# Exploring a nanobody interface with dephospho-CoA kinase

The target was dephospho-CoA kinase from an Actinomycetota bacterium.

Target sequence: MILVGLTGGIGSGKSTVSRLLHERGCAIIDGDQIARDLQVPHGPAIPALAARFPDAVHDGVLDRQKLAQTVFTNPDELAALNGIMLPLINEGIMAQIADHAQGNGLVVLDMPLLAEFPRRDLSGIVVVDIDPEIAVVRLVSQRGMNEDDVRARMSKQATREKRLAIADRVITNDGSFEDLVRQVDECVVWAKGLPKAGPRAGEPVRS

Starting nanobody, numbered sequentially along the chain: QVQLQESGGGLVQPGGSLRLSCAASGTNIKYTAIGWYRQAPGKERELVASINFIDLIYYAESVEGRFTISRDNVKNTLYLQMNSLKPEDTAMYYCRDFLTNSWGQGTQVTVSS

In silico complex, binder last:
Amino acid sequence: MILVGLTGGIGSGKSTVSRLLHERGCAIIDGDQIARDLQVPHGPAIPALAARFPDAVHDGVLDRQKLAQTVFTNPDELAALNGIMLPLINEGIMAQIADHAQGNGLVVLDMPLLAEFPRRDLSGIVVVDIDPEIAVVRLVSQRGMNEDDVRARMSKQATREKRLAIADRVITNDGSFEDLVRQVDECVVWAKGLPKAGPRAGEPVRS
Amino acid sequence: QVQLQESGGGLVQPGGSLRLSCAASGTNIKYTAIGWYRQAPGKERELVASINFIDLIYYAESVEGRFTISRDNVKNTLYLQMNSLKPEDTAMYYCRDFLTNSWGQGTQVTVSS
């Protein structure tokens, strides 16, 4: 398995790059889907949730309204929920990594906070980057955001340099969609030449 | 630093609609617990609606069916769509990140004829 981390800042177009990679046969490890799958009736999170929040679980089915009423009105209960769900999501990520470990496929770990919370033994890291001024123009024109609002938020982004520092490859979203597609195609070719992921691939780096 | 900036408040007639926005920085709204509170003059702040990273959603009984919380992860923005507004919905509305206990400065909603 070749395991590539994918990250980018707000407004970079990382989700578009992820979709383009998927269309080109890359397996995408999606933490949001993992979180949903943990909570299905009789899902992997249900036993721990039933033990900690017995009033919110009935016959292996999570009562989401009851759980919400419990955790959003009490900080200790919200902390307890996070203490169950975050480790299970990580275990789900690691299980999907393990499912691909013996193959020759290109697997993408889609992690928006990869610079802040690094992962071990990746084959490489792809950063989706955009000129902050171009990001402002696009968010205003394509997403209907107020320009002064966007500029205020973009001026508070402190981590672009940190993301670029961990990159083995940069995809720049400064140009046309066709330029982005070309860079994704080149990224796939480049990634296929990377070494296979190490034996601890995708494990969180502590400290 | 987590910073939250509310907007979209205003004066509206009963039965009208408003959409509140909370622009976040210093936190990724996708991976936190975040919500809307309101405070009428002389009353305690009350939780109105909230959402967390596993899409667990809470609504206060007084607003359920009328208000909808949502977020746009690209814009890093939390929304509150408020429909069928009543005079008792008049309050200062605040955005809060539960994990950092960070608050916005609020936006005023006034429902009167």

All structures and binding outcomes here were computed, and none was measured.

## 1. Positions 52, 54 and 98

With p.Asn52Gln and p.Ile54Val in CDR2 and p.Phe98Tyr in CDR3, predicted binding was much weaker. In the starting nanobody, Asn52 and Phe98 both lay against target Phe72, while binder Ile54 met target Gln39, Leu81 and Met85. The variant could not be placed reliably, so its contacts were unknown. A longer amide, a shorter aliphatic chain or an added hydroxyl might each have disturbed this largely hydrophobic patch. The starting design remained the current lead.

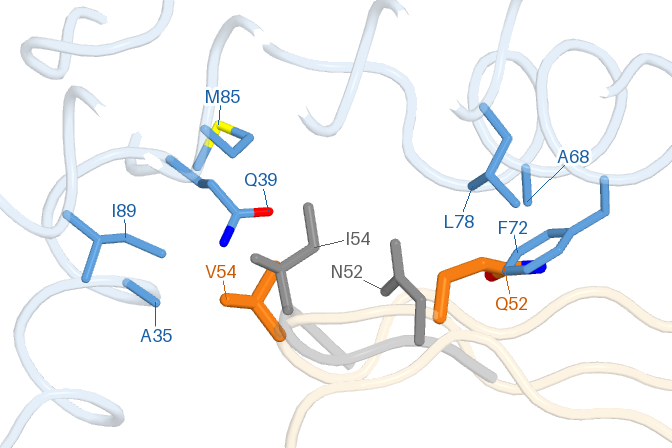
Binder changes p.Ile54Val and p.Asn52Gln, overlaid on the earlier pose near target Gln39, Phe72 and Met85, with old side chains gray, new ones orange and target residues blue. In every panel, a dashed line is a polar contact in that particular model; only those that persist from model to model count as bonds in the text.

## 2. Positions 53, 98 and 99

Combining p.Phe53His, p.Phe98Leu and p.Leu99Ile was predicted to be strongly deleterious. Binder Phe53, in CDR2, had rested on target Met85, Leu86 and Ile89, a nonpolar stretch of helix. Histidine is smaller and more polar, so it may have suited that surface poorly, although no dependable model of the complex emerged. The current lead was unchanged.

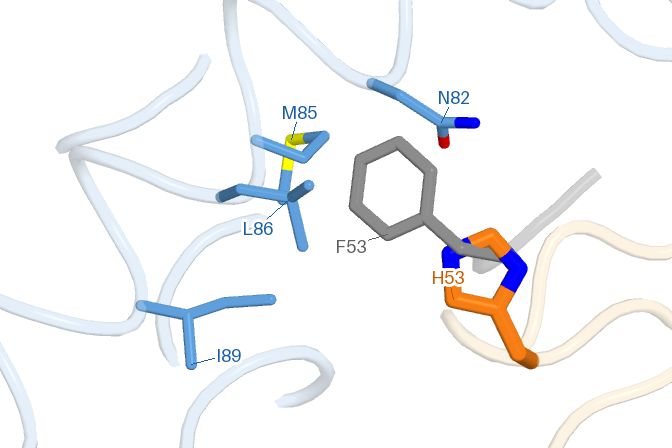
Binder change p.Phe53His beside target Asn82, Met85, Leu86 and Ile89.

## 3. Positions 98 and 99

The variant carrying only p.Phe98Leu and p.Leu99Ile was predicted to bind better and became the current lead. Binder Phe98 had contacted target Phe72 and Leu78, and leucine kept only the latter. Binder residue 99 grazed target Leu78 and Asn82 before and after. Elsewhere, binder Tyr31 gained packing against target Asp32, but the local contacts did not explain the improvement.

This variant differed from the previous one only at binder position 53, which pointed to histidine as the cause of that setback.

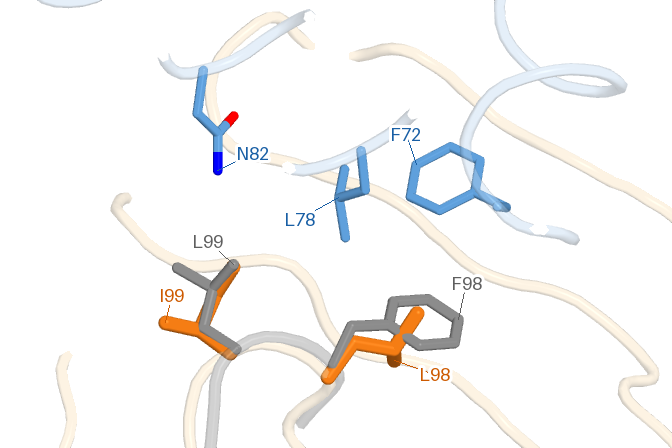
Binder changes p.Phe98Leu and p.Leu99Ile with target Phe72, Leu78 and Asn82.

## 4. Positions 55 and 99

Together, p.Asp55Gly and p.Ile99Lys were expected to hurt binding badly and were dropped. Binder residue 55 kept its backbone hydrogen bond to target Arg64, but Lys99 found no stable partner, and binder Tyr31 lost its packing against target Asp32. Glycine may have loosened CDR2 while removing a negative charge near the arginine, and lysine may have been a poor neighbor for target Leu78.

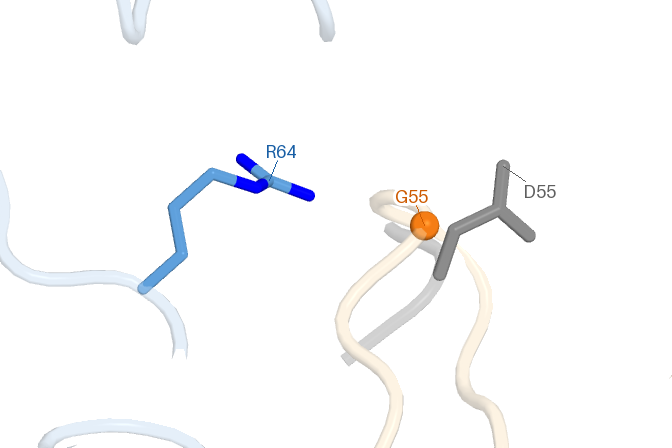
Binder change p.Asp55Gly next to target Arg64.

## 5. Positions 28 and 98

Predicted binding fell sharply with p.Asn28Asp and p.Leu98Trp, so neither was kept. Binder Asn28, in CDR1, had only brushed target Leu113, while binder Leu98 sat against target Leu78. The variant had no trustworthy pose. A new charge near a leucine and a bulky indole in CDR3 were both plausible causes.

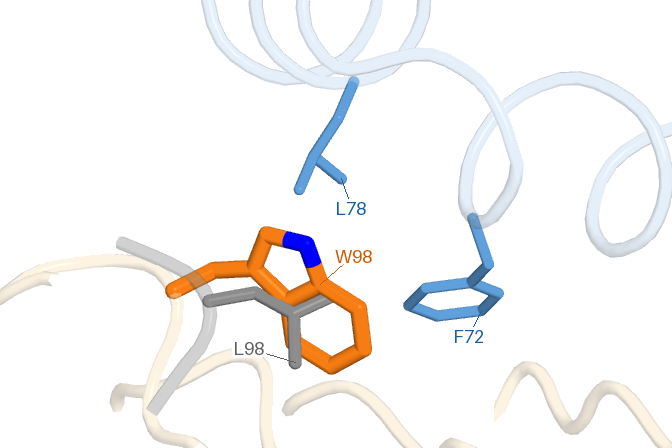
Binder change p.Leu98Trp, overlaid on the earlier pose with target Phe72 and Leu78.

## 6. Positions 51 and 52

The CDR2 pair p.Ile51Lys and p.Asn52Met was predicted to bind far worse than the current lead. Binder Met52 reached further than asparagine, adding target Leu78 and Leu81 to the contact with Phe72. Binder residue 51 still only skimmed that ring, and binder Tyr31 lost its packing on target Asp32. Position 51 usually faces a nanobody's core, where lysine could be disruptive, or methionine may have crowded the interface. Both changes were discarded.

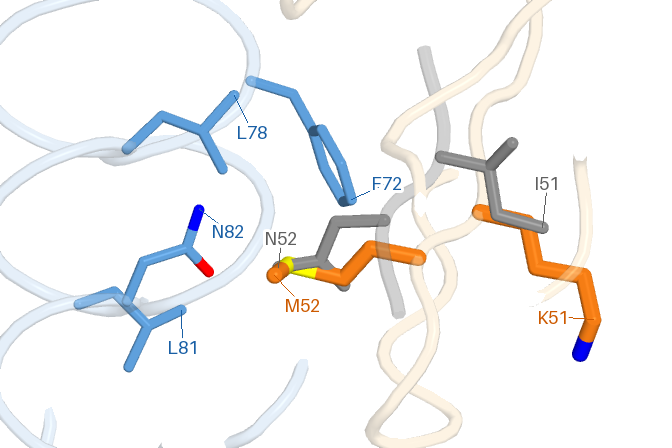
Binder changes p.Asn52Met and p.Ile51Lys near target Phe72, Leu78 and Leu81.

## 7. Positions 31, 52 and 56

Introducing p.Tyr31Ile, p.Asn52Ile and p.Leu56Gln made predicted binding much weaker, and the current lead stayed. Binder Tyr31 had hydrogen-bonded to target Asp32 and packed against it, Pro112 and Leu113. Binder Asn52 had touched target Phe72, and binder Leu56 had covered target Arg64, Leu67, Ala68 and Phe72. No reliable pose showed the new contacts, but losing the tyrosine hydroxyl, branching at 52 or adding polarity at 56 could each have contributed.

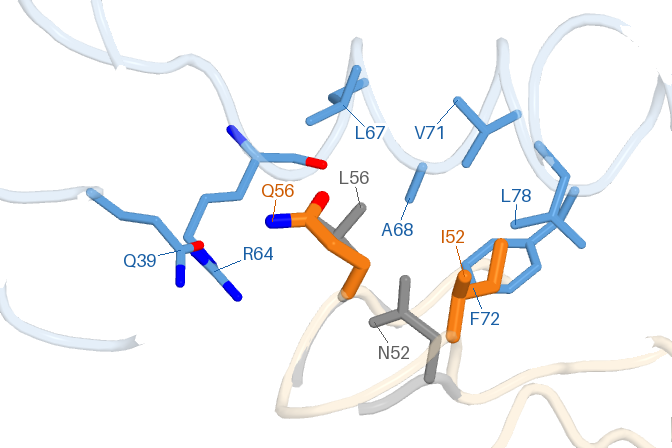
Binder changes p.Leu56Gln and p.Asn52Ile, overlaid on the earlier pose near target Arg64, Leu67, Ala68 and Phe72.

## 8. Positions 52 and 54

The changes p.Asn52Phe and p.Ile54Ser were predicted to be highly deleterious and were not retained. Again the complex could not be modelled with confidence. A phenyl ring at binder position 52 may have been too large beside target Phe72, while serine at 54 removed most of the hydrocarbon that had met target Leu81 and Met85.

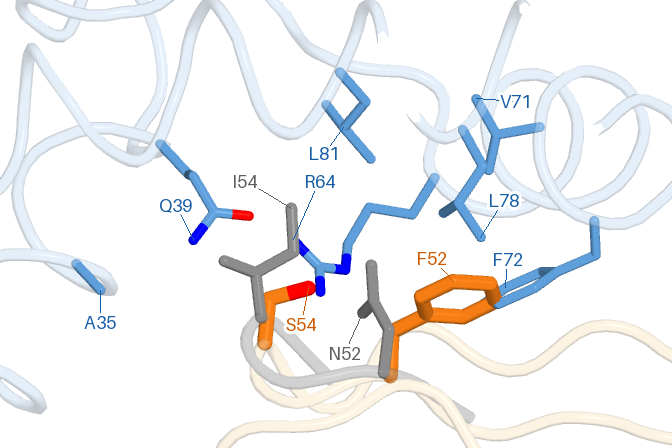
Binder changes p.Ile54Ser and p.Asn52Phe, overlaid on the earlier pose near target Gln39, Phe72 and Leu81.

## 9. Positions 28, 50 and 98

With p.Asn28Thr, p.Ser50Ala and p.Leu98Met, predicted binding was stronger, and all three entered the current lead. Binder Thr28 touched target Leu113 as lightly as asparagine had. Binder Ala50 kept serine's contact with target Phe72, and binder Met98 now leaned on that ring instead of target Leu78. Removing a hydroxyl and adding a flexible thioether may have suited the aromatic surface, though no single change could be credited.

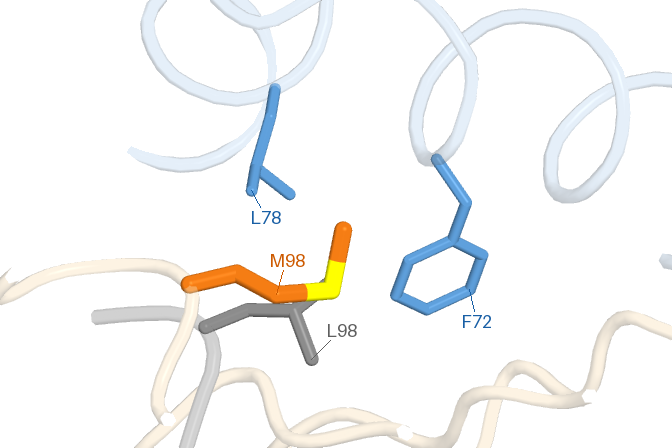
Binder change p.Leu98Met with target Phe72 and Leu78.

## 10. Positions 30 and 54

The pair p.Lys30Arg and p.Ile54Leu was expected to help binding and was carried forward. Binder Lys30 had begun in a salt bridge with target Asp32, but by now hardly reached it. Arginine instead packed against target Ile10, despite coming near the like-charged target Arg36.

Binder Leu54 preserved the contacts with target Gln39, Leu81 and Met85 and the backbone hydrogen bond to Arg64. Binder Ala23 gained target Arg151, while binder Leu56 lost target Ala68. The benefit might have come from arginine's reach, leucine's shape or both.

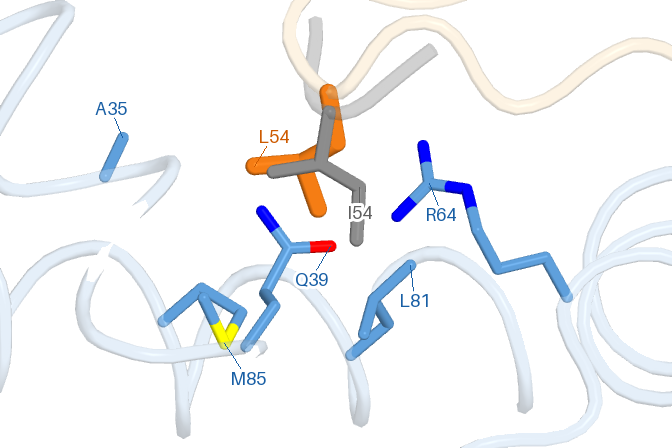
Binder change p.Ile54Leu among target Gln39, Arg64, Leu81 and Met85.

## 11. Positions 54 and 57

A variant with p.Leu54Tyr and p.Ile57Thr was predicted to bind much worse and was set aside. Binder Tyr54 held on to target Gln39 and Met85 but lost Leu81, suggesting that the ring fitted less well. Binder residue 57 remained marginal to target Ala68 and Phe72. Among other rearrangements, binder Arg30 and Tyr31 lost their packing on target Ile10 and Asp32, respectively.

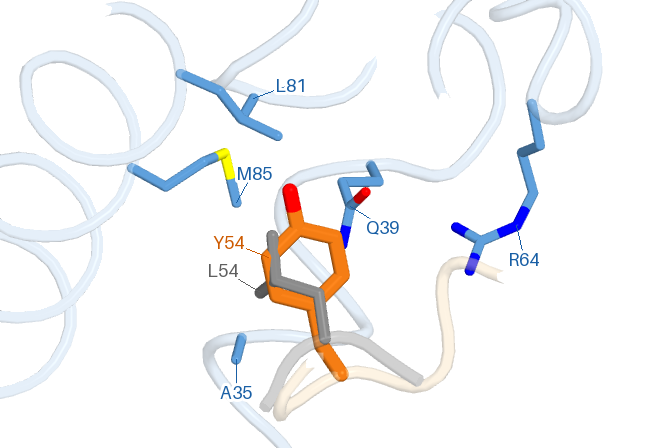
Binder change p.Leu54Tyr with target Gln39, Arg64, Leu81 and Met85.

## 12. Positions 28 and 50

Restoring two starting residues through p.Thr28Asn and p.Ala50Ser weakened predicted binding greatly. In the current lead, binder Thr28 had settled against target Leu113. Here the nanobody shifted, and its Asn28 met target Phe117. Binder Ser50 still contacted target Phe72, while binder Arg30 moved from target Ile10 to Asp32. At least one of binder Thr28 and Ala50 therefore seemed to support the current lead's pose, and both stayed.

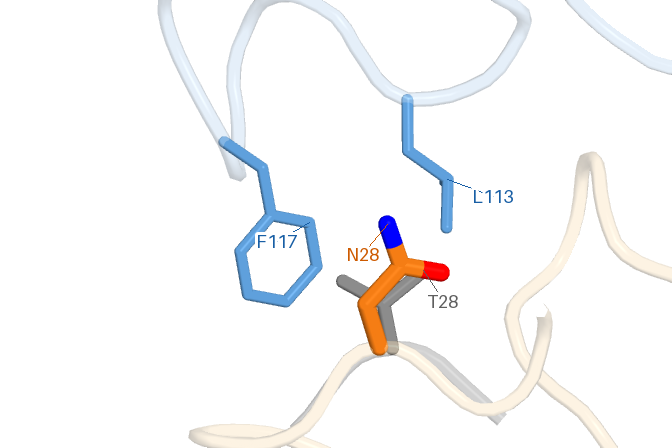
Binder change p.Thr28Asn near target Leu113 and Phe117, with the old binder overlaid on the new pose.

## 13. Positions 50 and 52

Two valines, from p.Ala50Val and p.Asn52Val, were predicted to be severely deleterious, leaving the current lead in place. Binder Ala50 and Asn52 had both adjoined target Phe72. Branched side chains may have left too little room for its ring, but there was no credible pose to check this against.

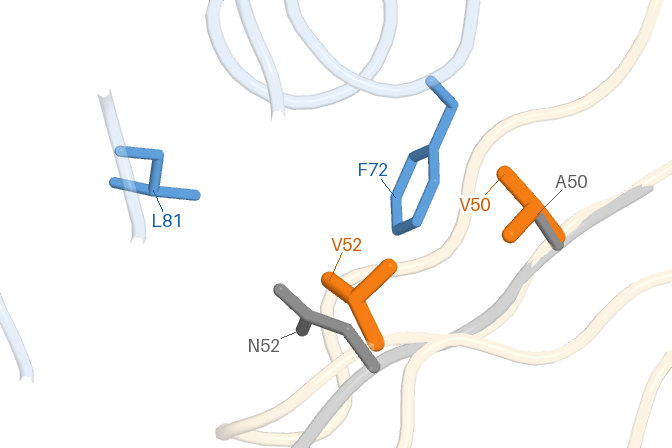
Binder changes p.Asn52Val and p.Ala50Val, overlaid on the earlier pose beside target Phe72 and Leu81.

## 14. Positions 31 and 54

The combination of p.Tyr31Ala and p.Leu54Phe was expected to hurt binding greatly and was rejected. Alanine gave up the tyrosine's hydrogen bond to target Asp32 and its packing, leaving only a faint touch on target Leu113. Binder Phe54 still met target Gln39, Leu81 and Met85 but lost the backbone hydrogen bond to Arg64. Either loss could have mattered, and new contacts elsewhere did not compensate.

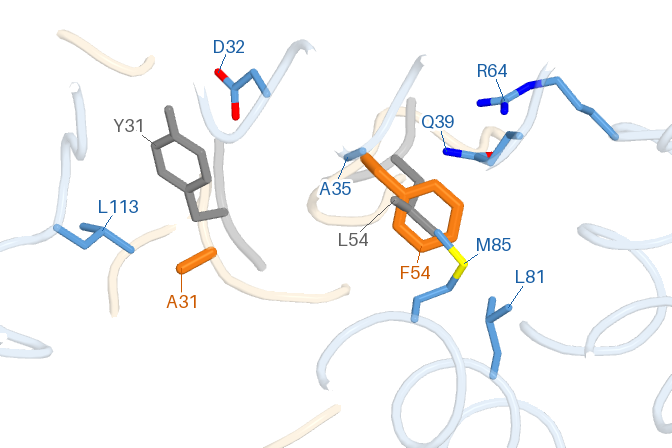
Binder changes p.Leu54Phe and p.Tyr31Ala with target Asp32, Arg64, Leu81, Met85 and Leu113.

## 15. Positions 52 and 57

After p.Asn52Thr and p.Ile57Leu, predicted binding was far weaker, and neither change was adopted. Binder Thr52 still lay against target Phe72, and binder Leu57 stayed peripheral, so the local contacts offered no explanation. Binder Ala23, Leu54 and Val74 lost target Arg151, Gln39 and Leu139, respectively, hinting at a wider loosening.

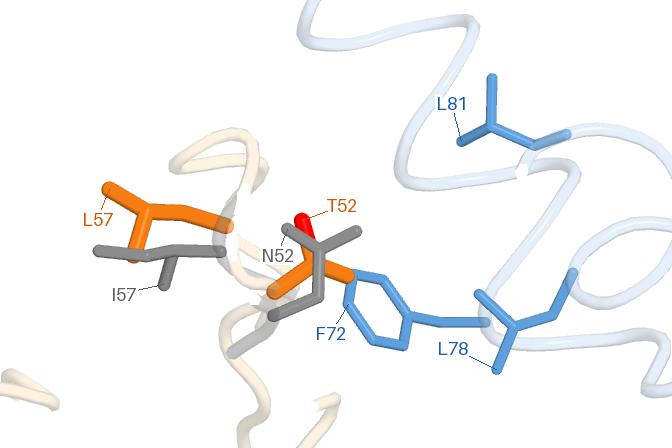
Binder changes p.Asn52Thr and p.Ile57Leu near target Phe72, Leu78 and Leu81.

## What the predictions favored

Variant 10 was best overall and was predicted to bind far better than the start. It carried p.Asn28Thr, p.Lys30Arg, p.Ser50Ala, p.Ile54Leu, p.Phe98Met and p.Leu99Ile.

Final sequence: QVQLQESGGGLVQPGGSLRLSCAASGTTIRYTAIGWYRQAPGKERELVAAINFLDLIYYAESVEGRFTISRDNVKNTLYLQMNSLKPEDTAMYYCRDMITNSWGQGTQVTVSS

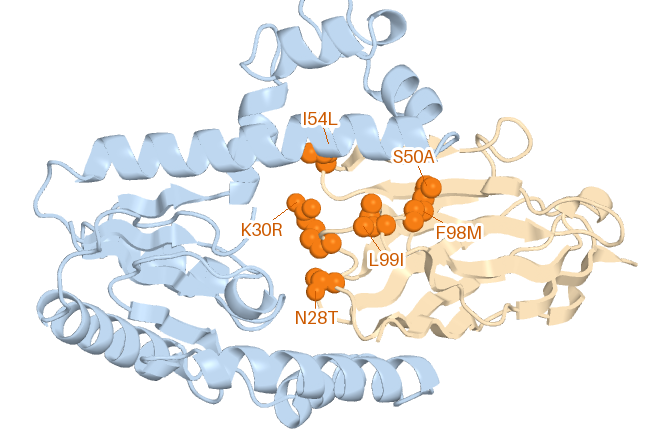
The final complex, with the target pale blue, the binder pale orange and side chains that differ from the start as orange spheres.

The predictions favored close, mostly nonpolar packing on the target's helices. Binder Leu47, Ala50, Asn52, Leu56, Tyr58 and the flexible Met98 surrounded target Phe72. Nearby, the preferred binder residues were a hydrophobic ring at 53, against target Leu86, and an aliphatic leucine at 54, against target Leu81 and Met85, with backbone hydrogen bonds from binder residues 54 and 55 to target Arg64.

In CDR1, the favored set was Tyr31 bonding to target Asp32, a compact Thr28 on target Leu113 and a long Arg30 reaching target Ile10. The framework contributed too, including a salt bridge from binder Lys75 to target Asp149.

The clearest thing to avoid was histidine at binder position 53. Every variant that replaced Asn52 or Tyr31, put a smaller or aromatic residue at 54, or placed tyrosine or tryptophan at 98 was also predicted to bind much worse, though those changes always came with others.